# Shaping a minibinder around a tyrosine loop

A tyrosine sits on a loop between two strands of our target, a chalcone isomerase domain-containing protein from Burkholderiales. The binding site takes in that loop, its flanking strands, a second loop and part of a helix.

Target sequence: MGAAGMGLAMSGLVGEAWAAKARSELPVPPEVAQNLAQARLQGDSRFRHYGFHVYDAQLWVPPGFEAGRVFSQPFALSLVYARSLKARDIAERSIDEMRRQATLGEAEAQRWLQAMNTAFADVRSGDRLTGLHQVNLGASFFLNGQATRVIDDPRFATLFFGIWLSPATSAPALRRDLLGA

Starting minibinder: DETDAELIKEMEKLAKEIKENKGSDDAEELIKRLEKLIAQFQKNNPDGSADEAIDAAIQIIFLFPA

Computed backbone of the complex, before any changes:
Amino acid sequence: MGAAGMGLAMSGLVGEAWAAKARSELPVPPEVAQNLAQARLQGDSRFRHYGFHVYDAQLWVPPGFEAGRVFSQPFALSLVYARSLKARDIAERSIDEMRRQATLGEAEAQRWLQAMNTAFADVRSGDRLTGLHQVNLGASFFLNGQATRVIDDPRFATLFFGIWLSPATSAPALRRDLLGA
Amino acid sequence: DETDAELIKEMEKLAKEIKENKGSDDAEELIKRLEKLIAQFQKNNPDGSADEAIDAAIQIIFLFPA
Repeated sequence: MGAAGMGLAMSGLVGEAWAAKARSELPVPPEVAQNLAQARLQGDSRFRHYGFHVYDAQLWVPPGFEAGRVFSQPFALSLVYARSLKARDIAERSIDEMRRQATLGEAEAQRWLQAMNTAFADVRSGDRLTGLHQVNLGASFFLNGQATRVIDDPRFATLFFGIWLSPATSAPALRRDLLGA
Repeated sequence: DETDAELIKEMEKLAKEIKENKGSDDAEELIKRLEKLIAQFQKNNPDGSADEAIDAAIQIIFLFPA
């Protein structure tokens, strides 16, 4: 156990504990700090799809945030991608996930698809895409801290952030992690 | 080796077939097959040398509900 004392079993257990601690002490992204006063981490989660790690998600909230009335409050959702994804594919998936919550007309869906395609940009592993929810106004997007687009549509914002935060989400474990349940 | 090239070709074939069958029950079975091929390919290439091909296949699966 001498040389192996720092071996697989010990490094595995220590690595998991340090990774969990590091996540709980995550720095506030600059775009969140600049746009959400006194932001604190509500929760975070690793999102997997068909077992593949797609991104790590963080929900940032102001003091006094209430998980029971999410969409009447400001917040920021920050995703750090683990894979390369095209903006078009992210936007298409987003439309499909928004349709779990409401019926979207074809013209509405096409308009939002085009807006998201300019808001998201193609991402690579390590890129951070942040959405800022502004109550009754819309959603502001940032890629690696740089503002990309504002989608000034409250219905869009509710349904878009509802992908993660609505009871209708396709990923209920992710929602529970983000809301701190 | 040609085994990796064969896996990539099969993954590409499945990805195209999945895209053509979006919204059908048949797509779900094809996605399960692609998931298995991706997992096998990752297992064969743990050093990340195949990440571009794996990312391309995951991009297709990303478009479908789990």

The binder's second helix lies against target Tyr50 and Phe52, while its third helix and tail reach from His49 across to Arg83–Arg93. Each round alters the baseline, the best design so far. Nothing here is measured: every structure and every effect on binding comes from a model.

## Round 1: Ala66→His

Does Ala66→His help binding, hinder it, or neither?

Prediction: It hinders. Ala66, the binder's last residue, only grazes target His49 and Tyr50. With histidine there, the model cannot place the binder reliably, and such slight original contacts do little to explain why.

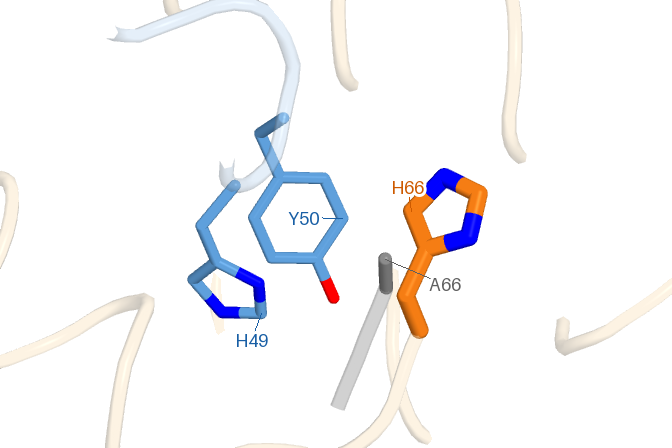
Ala66→His beside target His49 and Tyr50, with the old side chain gray, the new one orange and target residues blue. Dashes in these pictures mark polar contacts in a single prediction; the description keeps to bonds found in a majority of the models.

## Round 2: Asp55→Glu/Leu63→Arg

Would you expect Asp55→Glu/Leu63→Arg to destabilise the complex?

Prediction: Yes, it is likely destabilised. On the binder's third helix, Asp55 forms a salt bridge with target Arg83, and Leu63 rests against target Asp89. The variant has no dependable pose. A longer acid might misalign the bridge, or arginine might be repelled by target Arg93, but we cannot separate the two changes.

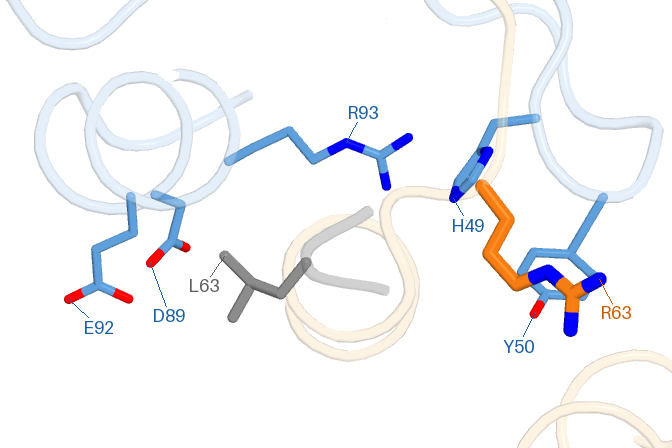
Leu63→Arg, laid onto the earlier design's pose, near target Asp89, Glu92 and Arg93.

## Round 3: Ile61→Leu

Briefly, what does Ile61→Leu do to binding?

Prediction: Essentially nothing. Either residue, on the third helix, touches target Tyr50 and hydrogen-bonds through its backbone to target His49, though binder Glu35 loses contact with target Phe52. A backbone bond needs no particular side chain, which may explain the tolerance. The baseline stays.

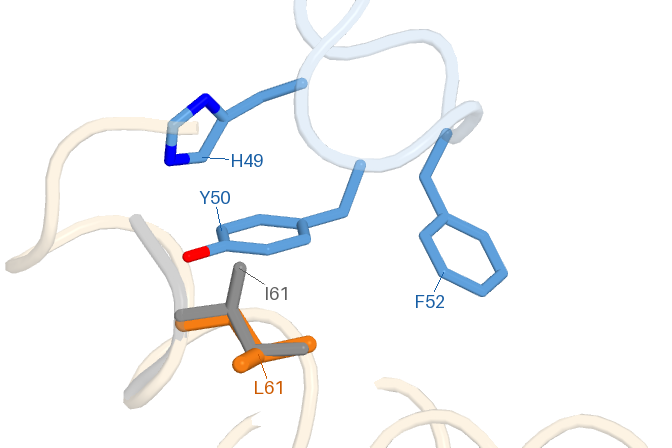
Ile61→Leu with target His49, Tyr50 and Phe52.

## Round 4: Ile58→Leu

Is Ile58→Leu a help, a hindrance, or neither?

Prediction: A hindrance. Ile58, one helical turn from position 61, fits against target Phe52 and Arg83. Leucine is the same size but branches farther from the backbone, and the binder's placement becomes uncertain. Shape seems to matter here as well as hydrophobicity.

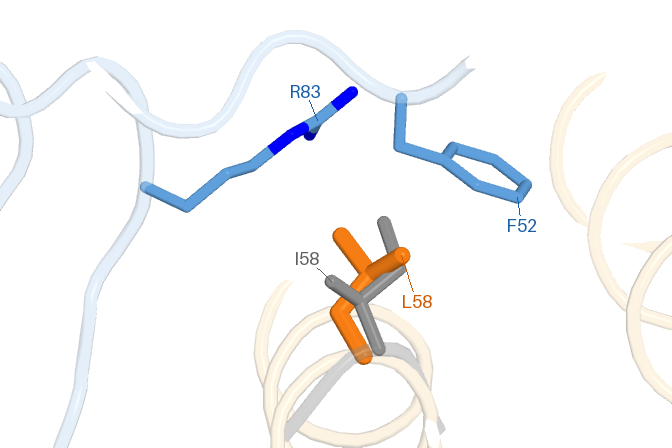
Ile58→Leu with target Phe52 and Arg83.

## Round 5: Phe62→Trp

Should Phe62→Trp make the complex less stable?

Prediction: Yes, it probably does. Binder Phe62, late in the third helix, nestles among target Val54, Leu85, Asp89, Ile90 and Arg93, and its backbone hydrogen-bonds to Arg93. Tryptophan yields no trustworthy pose, perhaps because its double ring does not match this largely hydrophobic pocket.

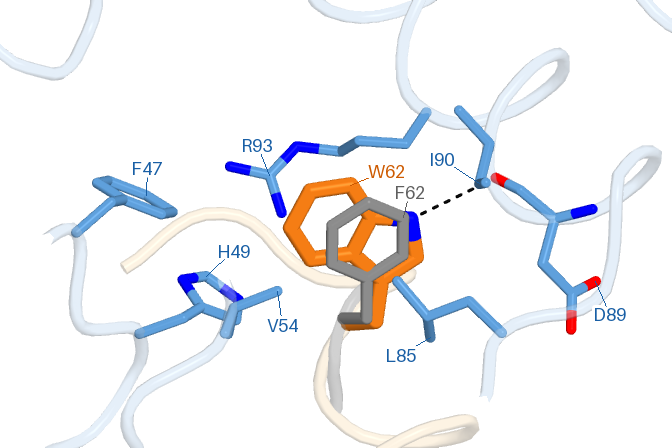
Phe62→Trp among target Val54, Leu85, Ile90 and Arg93.

## Round 6: Ala39→His/Ala66→Glu

In short, how does Ala39→His/Ala66→Glu affect binding?

Prediction: It improves it. Ala39, on the second helix, has no lasting target contact, whereas His39 reaches target Phe52. Glu66 turns alanine's glancing touch into packing against target His49 and Tyr50, plus a hydrogen bond to the Tyr50 backbone. Binder Phe62 loses contact with target Asp89.

Both longer side chains add contacts, so neither gets sole credit. Length alone seems insufficient at position 66, given histidine's result there. The pair enters the baseline.

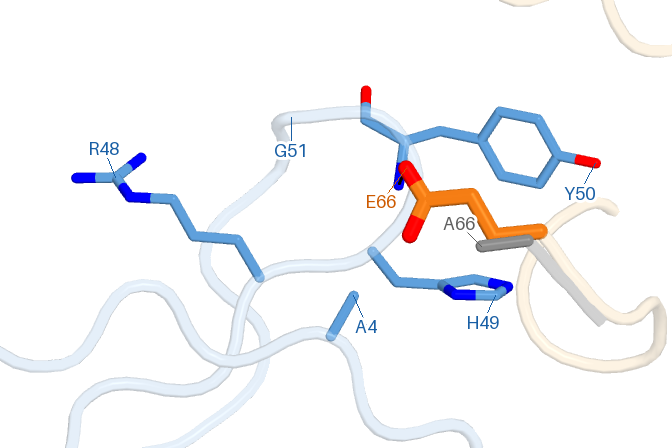
Ala66→Glu beside target Arg48, His49, Tyr50 and Gly51.

## Round 7: Phe62→Met

What is your verdict on Phe62→Met: helpful, harmful, or neutral?

Prediction: Harmful. The binder's phenyl ring sits against target Val54, Leu85, Ile90 and Arg93. With slim, flexible methionine, no convincing arrangement emerges. Together with tryptophan's result, this suggests a pocket that favors phenylalanine's particular outline.

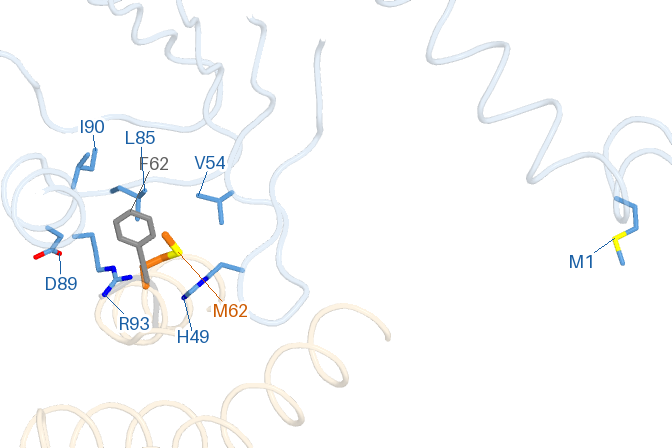
Phe62→Met among target Val54, Leu85, Ile90 and Arg93.

## Round 8: Phe64→Arg

Would Phe64→Arg destabilise the complex?

Prediction: Yes, and likely by a large margin. Phe64, in the binder's tail, makes backbone hydrogen bonds to target His49 and Arg93. Arginine could in principle keep these, yet the model finds no reliable pose. Repulsion from Arg93 or a change in the tail's shape could be responsible; the contacts alone do not say.

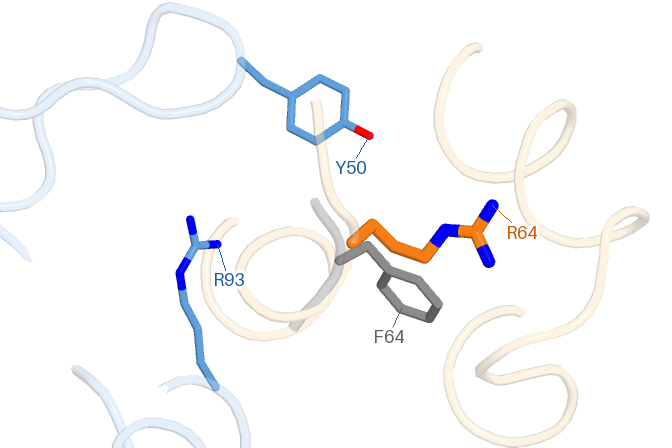
Phe64→Arg near target Tyr50 and Arg93.

## Round 9: Glu35→Val

Briefly, Glu35→Val and binding?

Prediction: Binding improves. Glu35, on the second helix, lies against target Tyr50 and Phe52, and valine keeps both partners. The benefit may be chemical: a small hydrocarbon can cover those aromatic rings without the cost of pulling a charge away from water. Val35 joins the baseline.

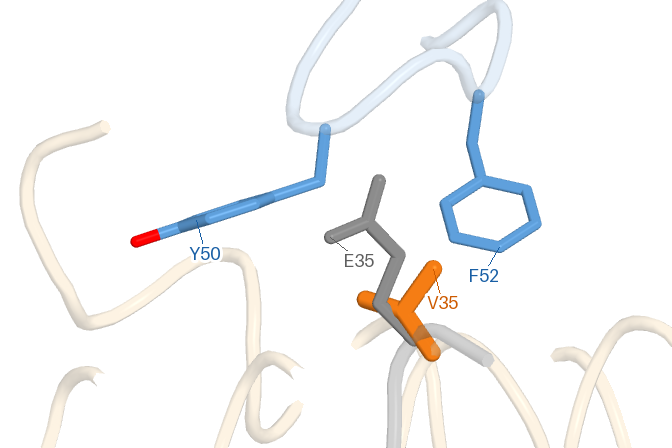
Glu35→Val against target Tyr50 and Phe52.

## Round 10: Ile61→Leu

With Val35 in place, does Ile61→Leu help, hinder, or neither?

Prediction: Neither, really. Leucine preserves the backbone bond to target His49 and the contact with Tyr50, and also reaches Phe52. That extra touch brings no clear advantage, so Ile61 remains.

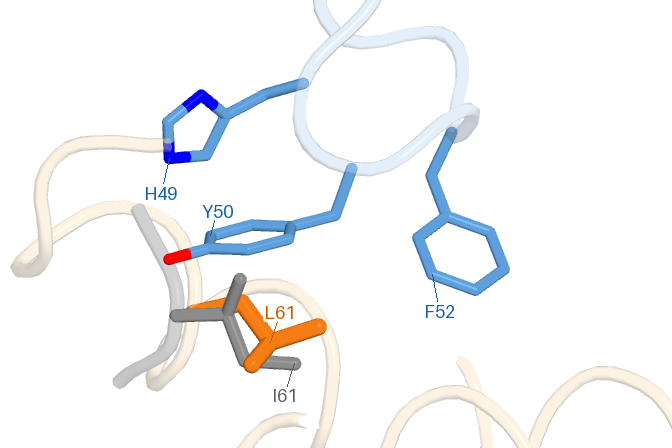
Ile61→Leu beside target His49, Tyr50 and Phe52.

## Round 11: Gln59→Leu

Do you expect Gln59→Leu to loosen the complex?

Prediction: Yes, stability likely falls. Gln59, on the third helix, leans on target Ser84 and Leu85 and hydrogen-bonds to the Ser84 backbone. Leucine touches Leu85 and Asp89 but has no polar group to make that bond. Its loss probably outweighs the new packing.

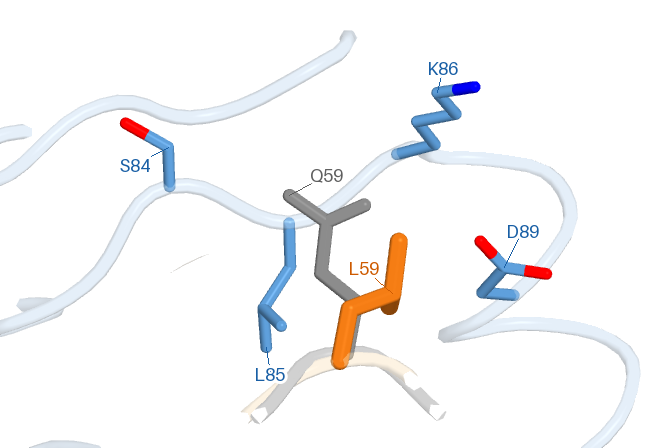
Gln59→Leu near target Ser84, Leu85, Lys86 and Asp89.

## Round 12: Ile38→Ala

What does Ile38→Ala mean for binding?

Prediction: An improvement. Alanine at this second-helix position still touches target Phe52, as isoleucine does. Neighbouring His39 gains contact with target Gly51 and a hydrogen bond to the Tyr50 backbone, while Val35 lets go of Phe52. Binder Lys22 moves its salt bridge from target Asp96 to Glu92.

Removing bulk may let the helix settle more snugly against the tyrosine loop. Ala38 is carried forward.

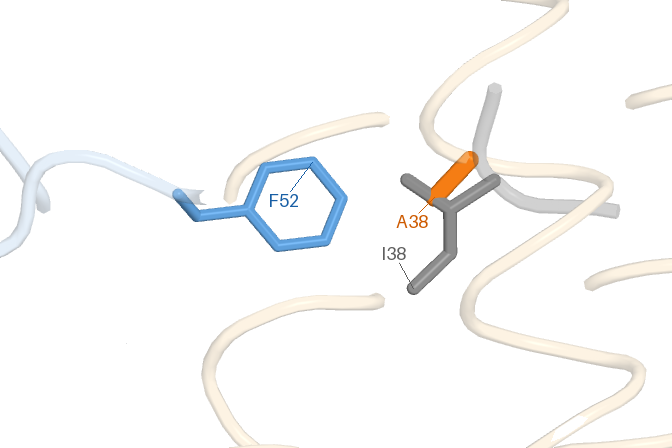
Ile38→Ala against target Phe52.

## Round 13: Phe62→Met

On this baseline, is Phe62→Met a help, a hindrance, or neither?

Prediction: A hindrance. Methionine keeps target Val54 and picks up His49, but gives up Leu85, Asp89, Ile90 and Arg93, including the backbone bond to Arg93. Binder Pro65 now touches Arg93, apparently too little to compensate for a poorly filled pocket.

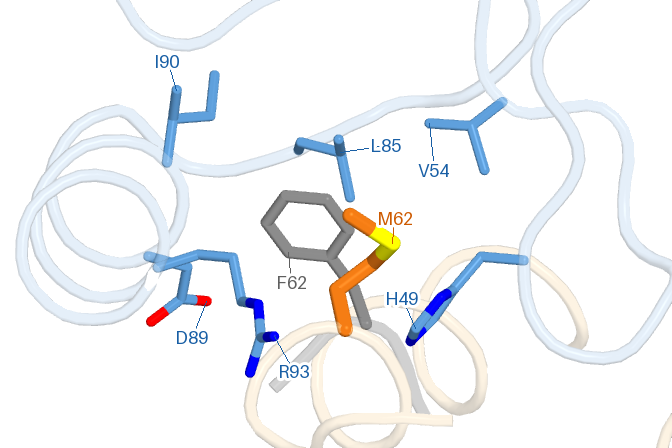
Phe62→Met with target His49, Val54, Leu85, Ile90 and Arg93.

## Round 14: Ile61→Leu

With Ala38 present, would Ile61→Leu destabilise the complex?

Prediction: No, stability likely stays about the same. Leucine again keeps target His49 and Tyr50 and adds Phe52. Binder Ile54 also reaches Phe52, while Lys22 loses its bridge to target Glu92. The gains and loss may cancel, and the baseline is unchanged.

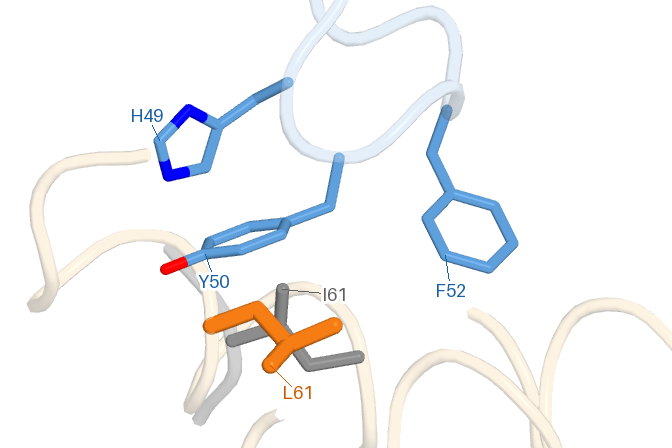
Ile61→Leu next to target His49, Tyr50 and Phe52.

## Round 15: Ile8→Val/Phe62→Met

Briefly, how does binding fare with Ile8→Val/Phe62→Met?

Prediction: It is impaired. Position 8, on the binder's first helix, makes no sustained target contact as either residue. Met62 again touches only target His49 and Val54, losing the ring's wider contacts. Since Phe62→Met alone also sets this baseline back, it is the likely cause.

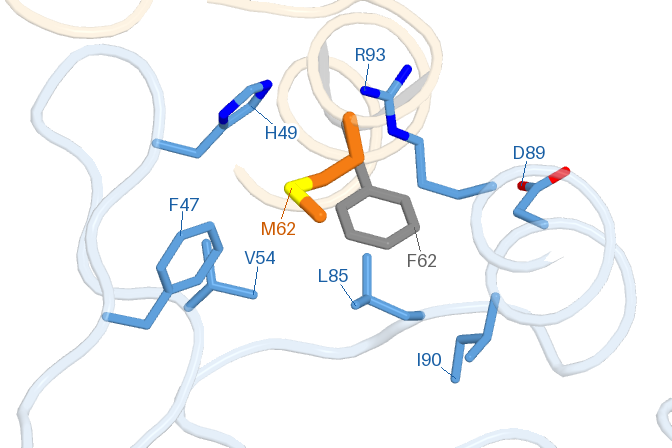
Phe62→Met among target Phe47, His49, Val54, Leu85, Ile90 and Arg93.

## What this target wants

The best design comes from round 12 and carries Glu35→Val/Ile38→Ala/Ala39→His/Ala66→Glu. It is predicted to bind far better than the starting design, with a confidently modelled interface.

Final sequence: DETDAELIKEMEKLAKEIKENKGSDDAEELIKRLVKLAHQFQKNNPDGSADEAIDAAIQIIFLFPE

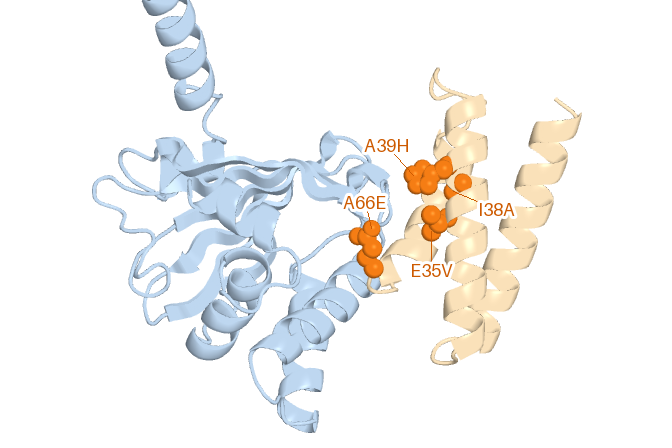
The final complex, with the target pale blue, the binder pale orange and side chains that differ from the start as orange spheres.

On the binder's third helix, the predictions favor Phe62 in the pocket around target Val54, Leu85 and Ile90, and Ile58 against Phe52 and Arg83. Beside them belong polar residues: Gln59 bonding to the target's Ser84 backbone, and Asp55 pairing with Arg83, although Asp55 is never changed alone. Position 61 accepts isoleucine or leucine.

Facing target Tyr50 and Phe52, the predictions favor small nonpolar side chains, Val35 and Ala38, alongside the untested Ile31. His39 and Glu66, introduced together, both end up hydrogen-bonded to the Tyr50 backbone, while the backbones of binder Ile61, Phe64 and Pro65 hold on to target His49 and Tyr50.

The modelled results argue against tryptophan or methionine at binder position 62, leucine at 58 or 59, histidine at 66, the Glu55/Arg63 combination and, above all, arginine at 64.